Nanobody variants against a thioredoxin family protein from Gammaproteobacteria

The surface that the nanobody covered on its target, a thioredoxin family protein from Gammaproteobacteria, was formed mostly by loops, with small contributions from helices. It combined a tryptophan and several smaller nonpolar side chains with backbone groups available for hydrogen bonding. Every structure and every effect on binding described here was computed rather than measured.

Target sequence: MPIIKHLDQQSFTEALFNPEQQGQIAIIYFSASWCQPCKNMQPIFEQLPLYLDSSAINFGIVDIAQSPTLAPMYGIKSVPSIALFNDSRLVAIVAGEVSLQHAITKIRSALPID

Starting nanobody sequence: QVQLVESGGGVVQPGRSLRLSCAASGFTLDSTYIGWYRQAPGKQRELVASIIVIDDSTNYADSVKGRFTISRDNSKNTMYLQMNSLKPEDTAVYYCAKADLFSSDFYFYWGQGTQVTVSS

Residues were numbered sequentially along each chain, with no antibody scheme applied. In the starting complex, binder Y33 (CDR1), I52 (CDR2) and L101 (CDR3) gathered around target W34, and Y33 also reached target A65. Further along CDR3, F106 lay against target I64, A71, K77, S78 and V79, while the backbones of binder S104 and F106 were hydrogen bonded to those of target V79 and K77, respectively. Binder F108 rested on target I64 and P68. From the framework, Y37 contacted target A65 and P68 and bonded to the A65 backbone, W110 met target P68, and Q44 met target Q9. Each mutant was made from, and compared with, the current lead, initially this starting design.

A99→I, in CDR3, was predicted to boost binding greatly. The alanine had only grazed target W34, whereas the isoleucine lay against both W34 and target A65. Binder T32 also came into contact with W34, and binder L101 with target C35. The larger, branched side chain probably filled a nonpolar gap beside the tryptophan. This mutant became the current lead.

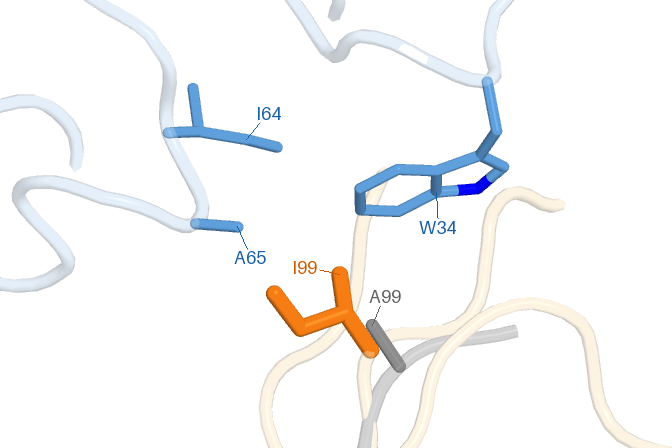
The A99→I mutation beside target W34, I64 and A65, with the old side chain in gray, the new one in orange and target residues in blue. Throughout, dashed lines are the polar contacts of just the one model drawn; the discussion ignores those that don't recur across predictions.

The double mutant I99→A/S104→R came out far behind in the prediction. Alanine at position 99 still touched target W34 but no longer reached A65. The arginine, also in CDR3, merely brushed target K77, S78 and V79, and the backbone hydrogen bond to V79 was gone. Binder T32, L101 and F106 lost contact with target W34, C35 and I76, respectively. Removing the isoleucine probably accounted for some of the decline, but this mutant could not separate the two mutations.

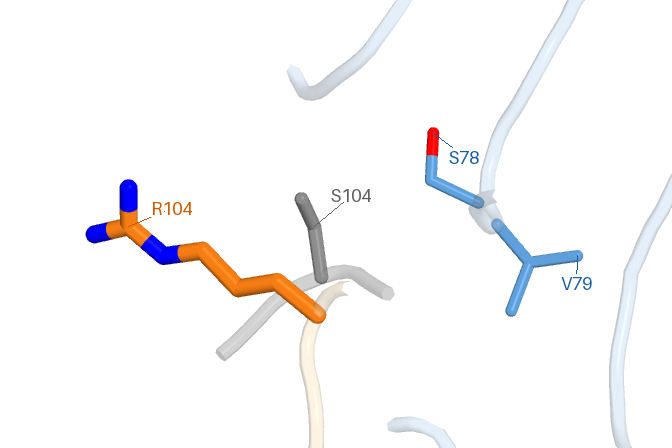
The S104→R mutation with target S78 and V79.

N59→T, in CDR2, left predicted binding about the same. Asparagine and threonine both made only glancing contact with target Q66, so one small polar residue replaced another at the rim of the interface. The current lead kept N59.

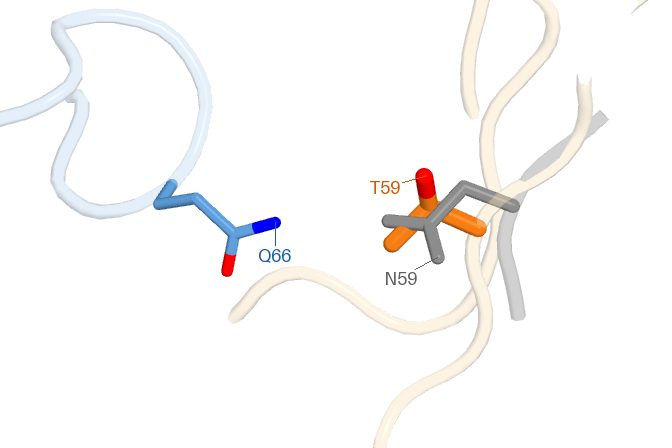
The N59→T mutation with target Q66.

With S103→G, the nanobody was more likely to bind, by the model. Neither residue at this CDR3 position had a consistent contact with the target, so the contacts did not explain the gain. Glycine allows backbone angles that serine disfavors, and it may have eased the loop leading into S104 and F106. The mutation was carried forward alongside I99.

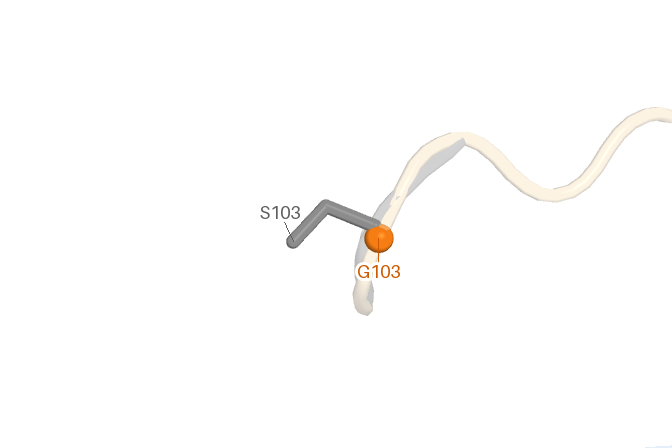
The S103→G mutation, with no target residue near enough to be drawn.

L101→Q/F106→D was predicted to diminish binding severely. Binder L101 had covered target W34 and C35, and F106 had spanned target I64, A71 and the stretch from I76 to V79. Neither polar replacement held on to the target, the backbone bonds to K77 and V79 disappeared, and binder F108 left target I64. The nanobody shifted, bringing its Y107 against target I64 and K77 and into a hydrogen bond with the I76 backbone. Polar and charged groups are costly to bury against nonpolar surface, which probably disfavored the original arrangement, although the share of each mutation was unknown.

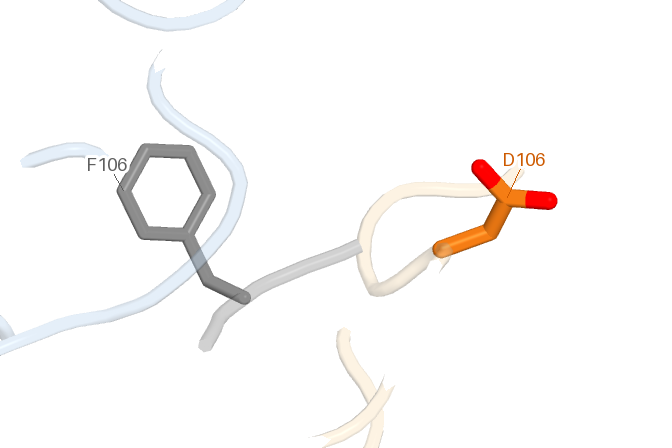
The F106→D mutation, with the old binder overlaid on the new pose and no target residue near enough to be drawn.

F106→W made the nanobody much less likely to bind, by the model. Tryptophan touched the same target residues as phenylalanine, but the backbone hydrogen bond to target K77 was lost, as was the contact of binder F108 with target I64. The bulkier ring may have held the loop away from its backbone partner. Aromatic character alone was apparently not enough at this position.

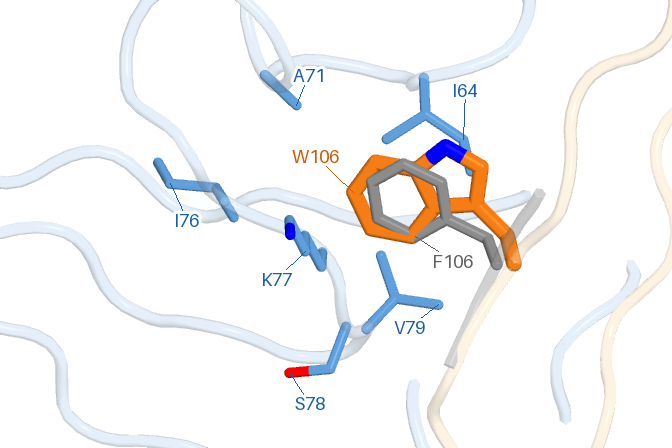
The F106→W mutation among target I64, A71, I76, K77, S78 and V79.

The mutant I99→L/L101→I came out about level with the current lead in the prediction. L99 kept target W34 and A65 and added I64, while I101 stayed on W34 and exchanged target C35 for V79. Both side chains remained aliphatic and unchanged in size, which presumably preserved the cover over the tryptophan. Neither mutation was retained.

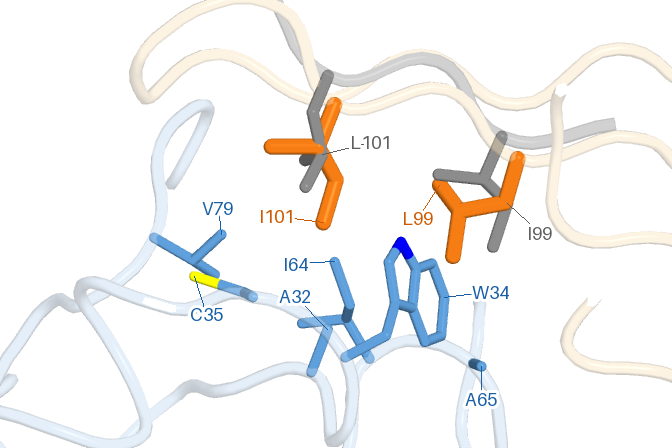
The I99→L/L101→I mutations with target W34, C35, I64, A65 and V79.

T32→D, in CDR1, had no appreciable effect on predicted binding. In the current lead, the threonine formed a hydrogen bond with target W34; the aspartate rested against that residue without the bond. This hydrogen bond therefore seemed replaceable, and the current lead was unchanged.

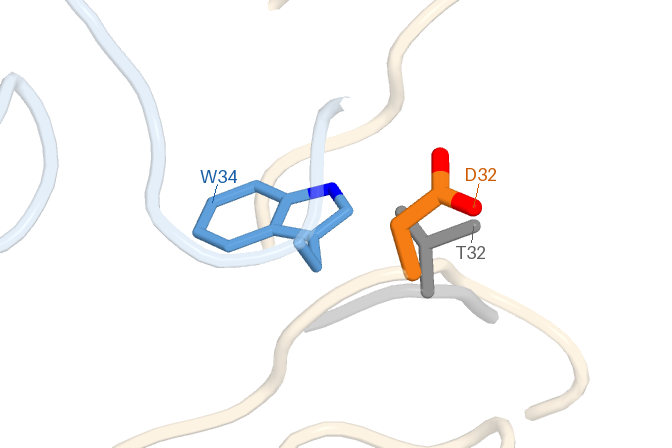
The T32→D mutation with target W34.

T32→D/F102→V came out ahead in the prediction. Binder D32 again lay against target W34 in place of the threonine's hydrogen bond, and position 102 in CDR3 had no lasting target contact as either phenylalanine or valine. Because T32→D alone had been neutral in the same background, the gain pointed to F102→V, acting alone or together with the aspartate. The contacts offered no reason for it, though an effect on loop shape was possible. Both mutations entered the current lead.

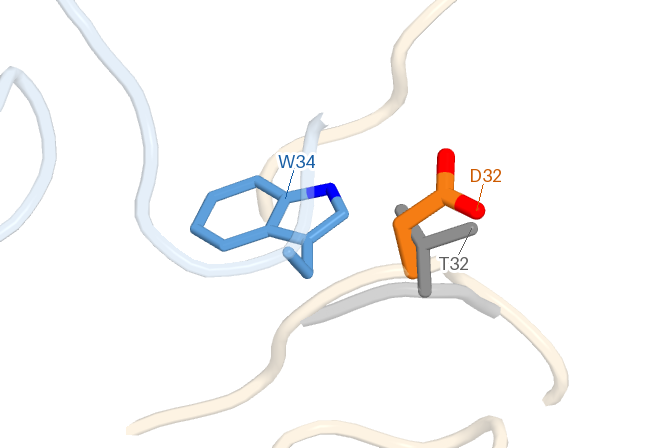
The T32→D mutation of the double mutant, with target W34.

For I52→L/I99→L, the prediction was essentially unchanged. Leucine at position 52 in CDR2 met target W34 as isoleucine had, and L99 again added target I64 to its contacts with W34 and A65. The surface around the tryptophan appeared to accept either branching pattern, and the current lead kept both isoleucines.

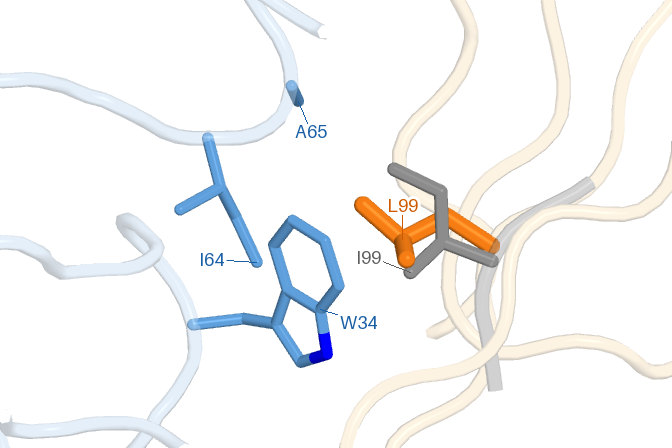
The I99→L mutation with target W34, I64 and A65.

D105→S left the nanobody about as likely to bind, by the model, and was not adopted. Both side chains at this CDR3 position only skimmed target K77 and S78. An aspartate near a lysine might suggest a salt bridge, but none was seen, and removing the charge carried no evident cost.

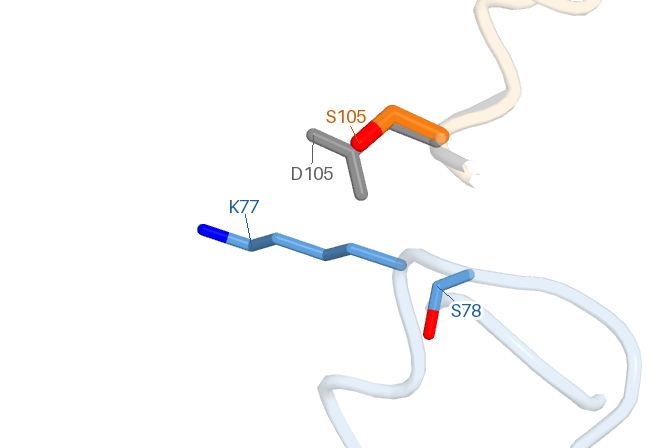
The D105→S mutation with target K77 and S78.

S104→R on its own was predicted neither to boost nor to diminish binding. This time the arginine preserved the hydrogen bond to target V79, which joined main-chain atoms and so did not require the serine side chain. The result suggested that the earlier decline with I99→A/S104→R owed more to the alanine or to the combination, although the backgrounds differed. S104 stayed in the current lead.

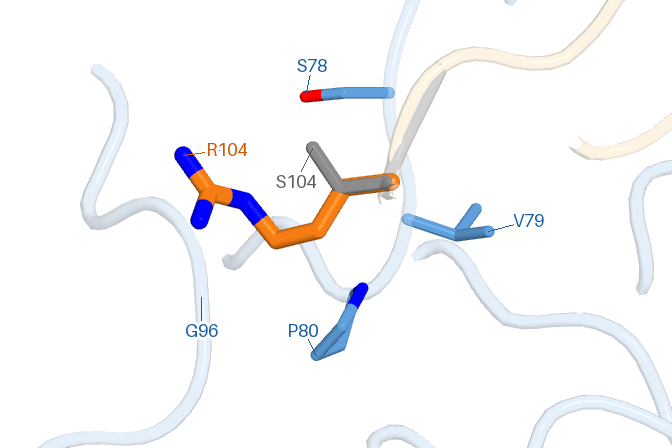
The S104→R mutation with target S78, V79, P80 and G96.

F108→L, late in CDR3, came out roughly even in the prediction. The leucine remained on target P68 but fell short of I64. Meanwhile, binder I99 picked up target I64, and binder D32 formed a hydrogen bond with target W34. These adjustments may have offset the loss of the ring. The mutation was not carried forward.

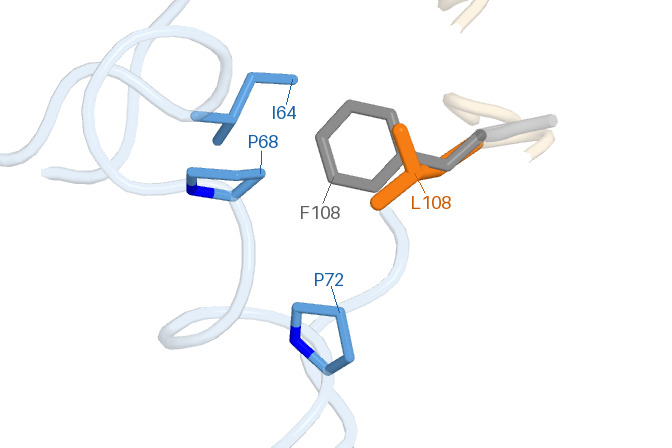
The F108→L mutation with target I64, P68 and P72.

N59→F made little difference to predicted binding. The phenylalanine lay against target Q66, which the asparagine had scarcely reached. Contact with a flexible, polar side chain at the rim probably offered little hydrophobic benefit, and the current lead again kept N59.

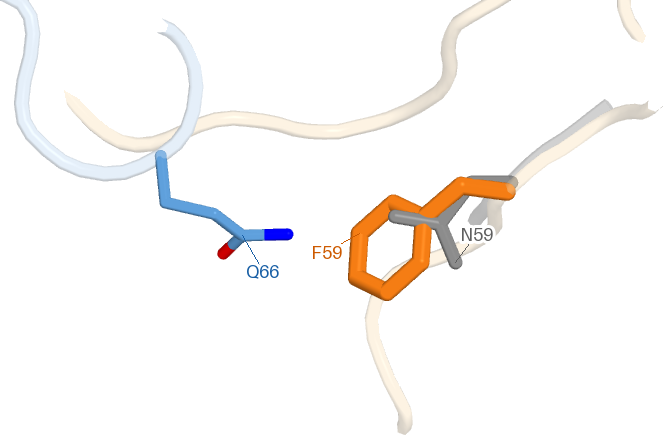
The N59→F mutation with target Q66.

D32→N/I99→A was predicted to diminish binding. Binder N32 contacted target W34 much as the aspartate had, whereas A99 kept W34 but lost target A65. A new contact between binder F108 and A65 did not make up the difference. The mutations were not separated here, but the alanine was the likelier cause, given the effect of A99→I alone.

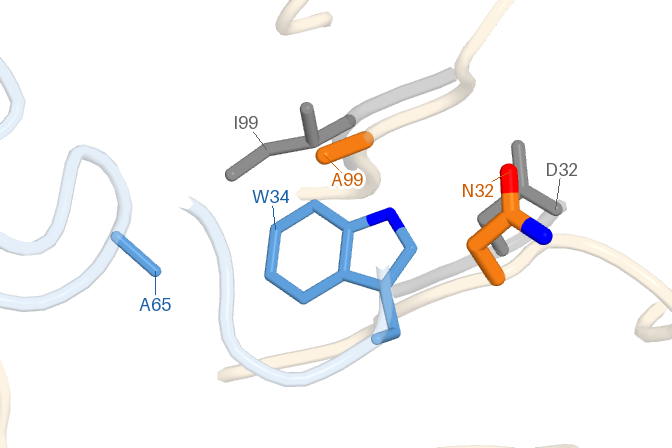
The D32→N/I99→A mutations with target W34 and A65.

With S104→L, the prediction stayed close to that for the current lead. The leucine maintained the backbone bond to target V79 and added nonpolar contact with target P37 and V79, to no evident benefit. Serine, arginine and leucine had thus performed alike in this background, consistent with a position that contributed mainly through its backbone. The serine was retained.

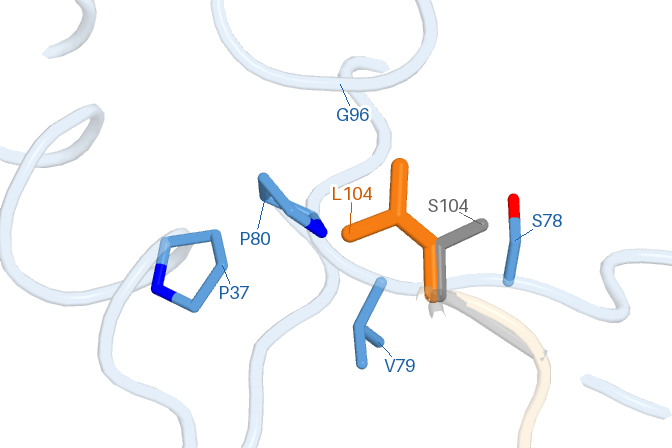
The S104→L mutation with target P37, S78, V79, P80 and G96.

The mutant I99→V/F106→Q was far less likely to bind, by the model. The shorter valine touched target W34 but not A65. The glutamine kept target I64 and K77, including the backbone bond, but gave up A71, I76, S78 and V79; binder L101 gained contact with V79. Both mutations reduced nonpolar contact, and either could have driven the decline. Preserving the bond to K77 was not sufficient to prevent it.

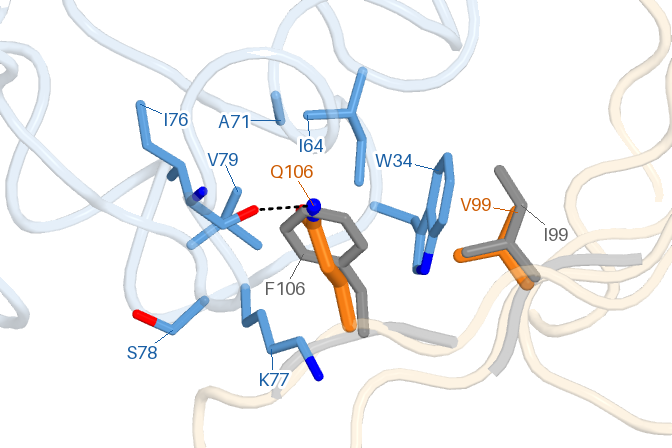
The I99→V/F106→Q mutations with target W34, I64, A71, I76, K77, S78 and V79.

I52→V produced no clear change in predicted binding and was not kept. Valine still reached target W34 despite being a carbon shorter. Together with the leucine variant, this suggested that position 52 accepted aliphatic side chains without demanding an exact shape.

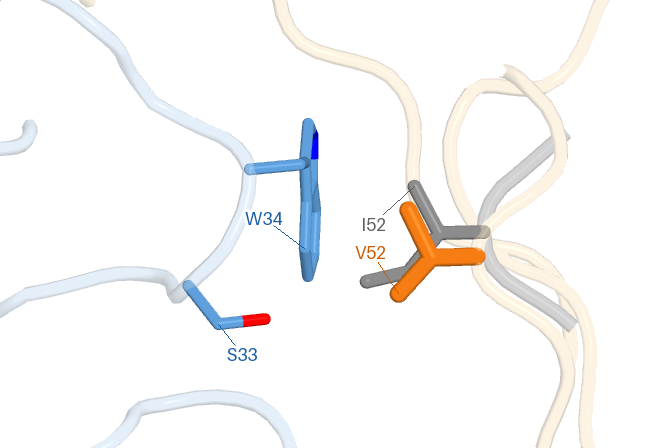
The I52→V mutation with target S33 and W34.

D105→N/F108→V came out on a par with the current lead in the prediction. Binder N105 remained at the fringe of target K77 and S78, while V108 withdrew from target I64 and P68 and made no stable contact. As with F108→L, binder I99 took up I64, and binder D32 formed a hydrogen bond with target W34, here in place of its earlier packing. Such compensation may explain why the ring at position 108 was dispensable. The current lead remained as it was.

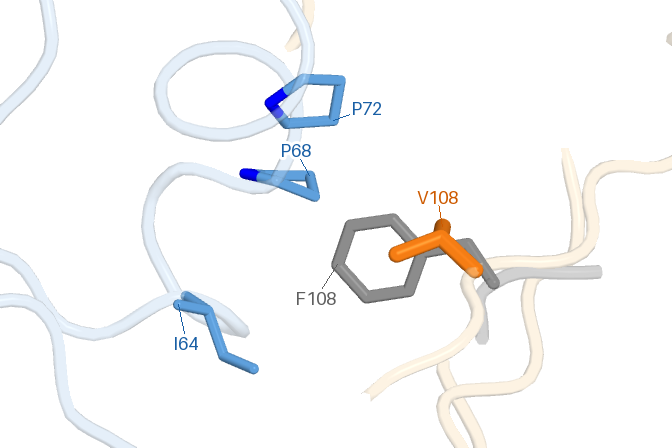
The F108→V mutation with target I64, P68 and P72.

The best design overall carried T32→D/A99→I/F102→V/S103→G. It came out far ahead of the starting nanobody in the prediction, and its interface was modelled with confidence.

Final nanobody sequence: QVQLVESGGGVVQPGRSLRLSCAASGFTLDSDYIGWYRQAPGKQRELVASIIVIDDSTNYADSVKGRFTISRDNSKNTMYLQMNSLKPEDTAVYYCAKIDLVGSDFYFYWGQGTQVTVSS

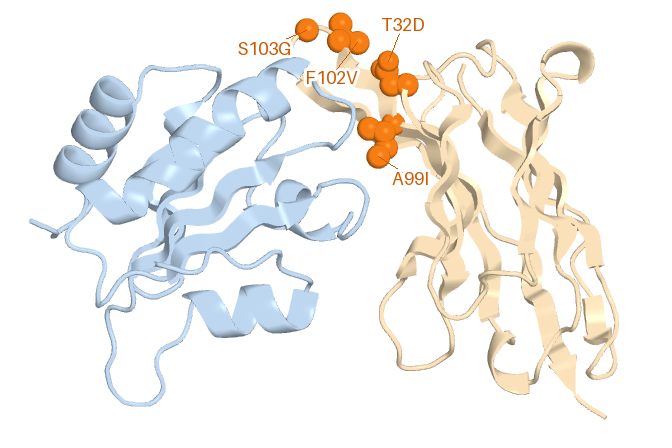
The whole final complex, with the target in pale blue, the binder in pale orange and the side chains that differ from the start as orange spheres.

Taken together, the predictions favored a binder that enclosed target W34 in nonpolar side chains and paired its CDR3 backbone with target K77 and V79. Binder position 99 was best served by isoleucine or leucine, long enough to reach both target W34 and A65. Around the same tryptophan, position 52 accepted isoleucine, leucine or valine, and position 101 leucine or isoleucine. At position 106, phenylalanine was the only residue tried that both covered the target patch of I64, A71 and I76 to V79 and kept the backbone bond. Binder Y33, Y37, Q44 and W110 also lay in the interface, but their preferences were not tested.

The predictions also favored glycine at binder position 103 and, alongside D32, valine at 102, for reasons not apparent from the contacts. Positions 59, 104, 105 and 108 tolerated varied side chains, and added contact at 59 or 104 brought no predicted gain. The changes to avoid, by the model, were alanine at 99, tryptophan at 106, and the combinations that placed a polar residue at 106 while shortening 99 or making 101 polar.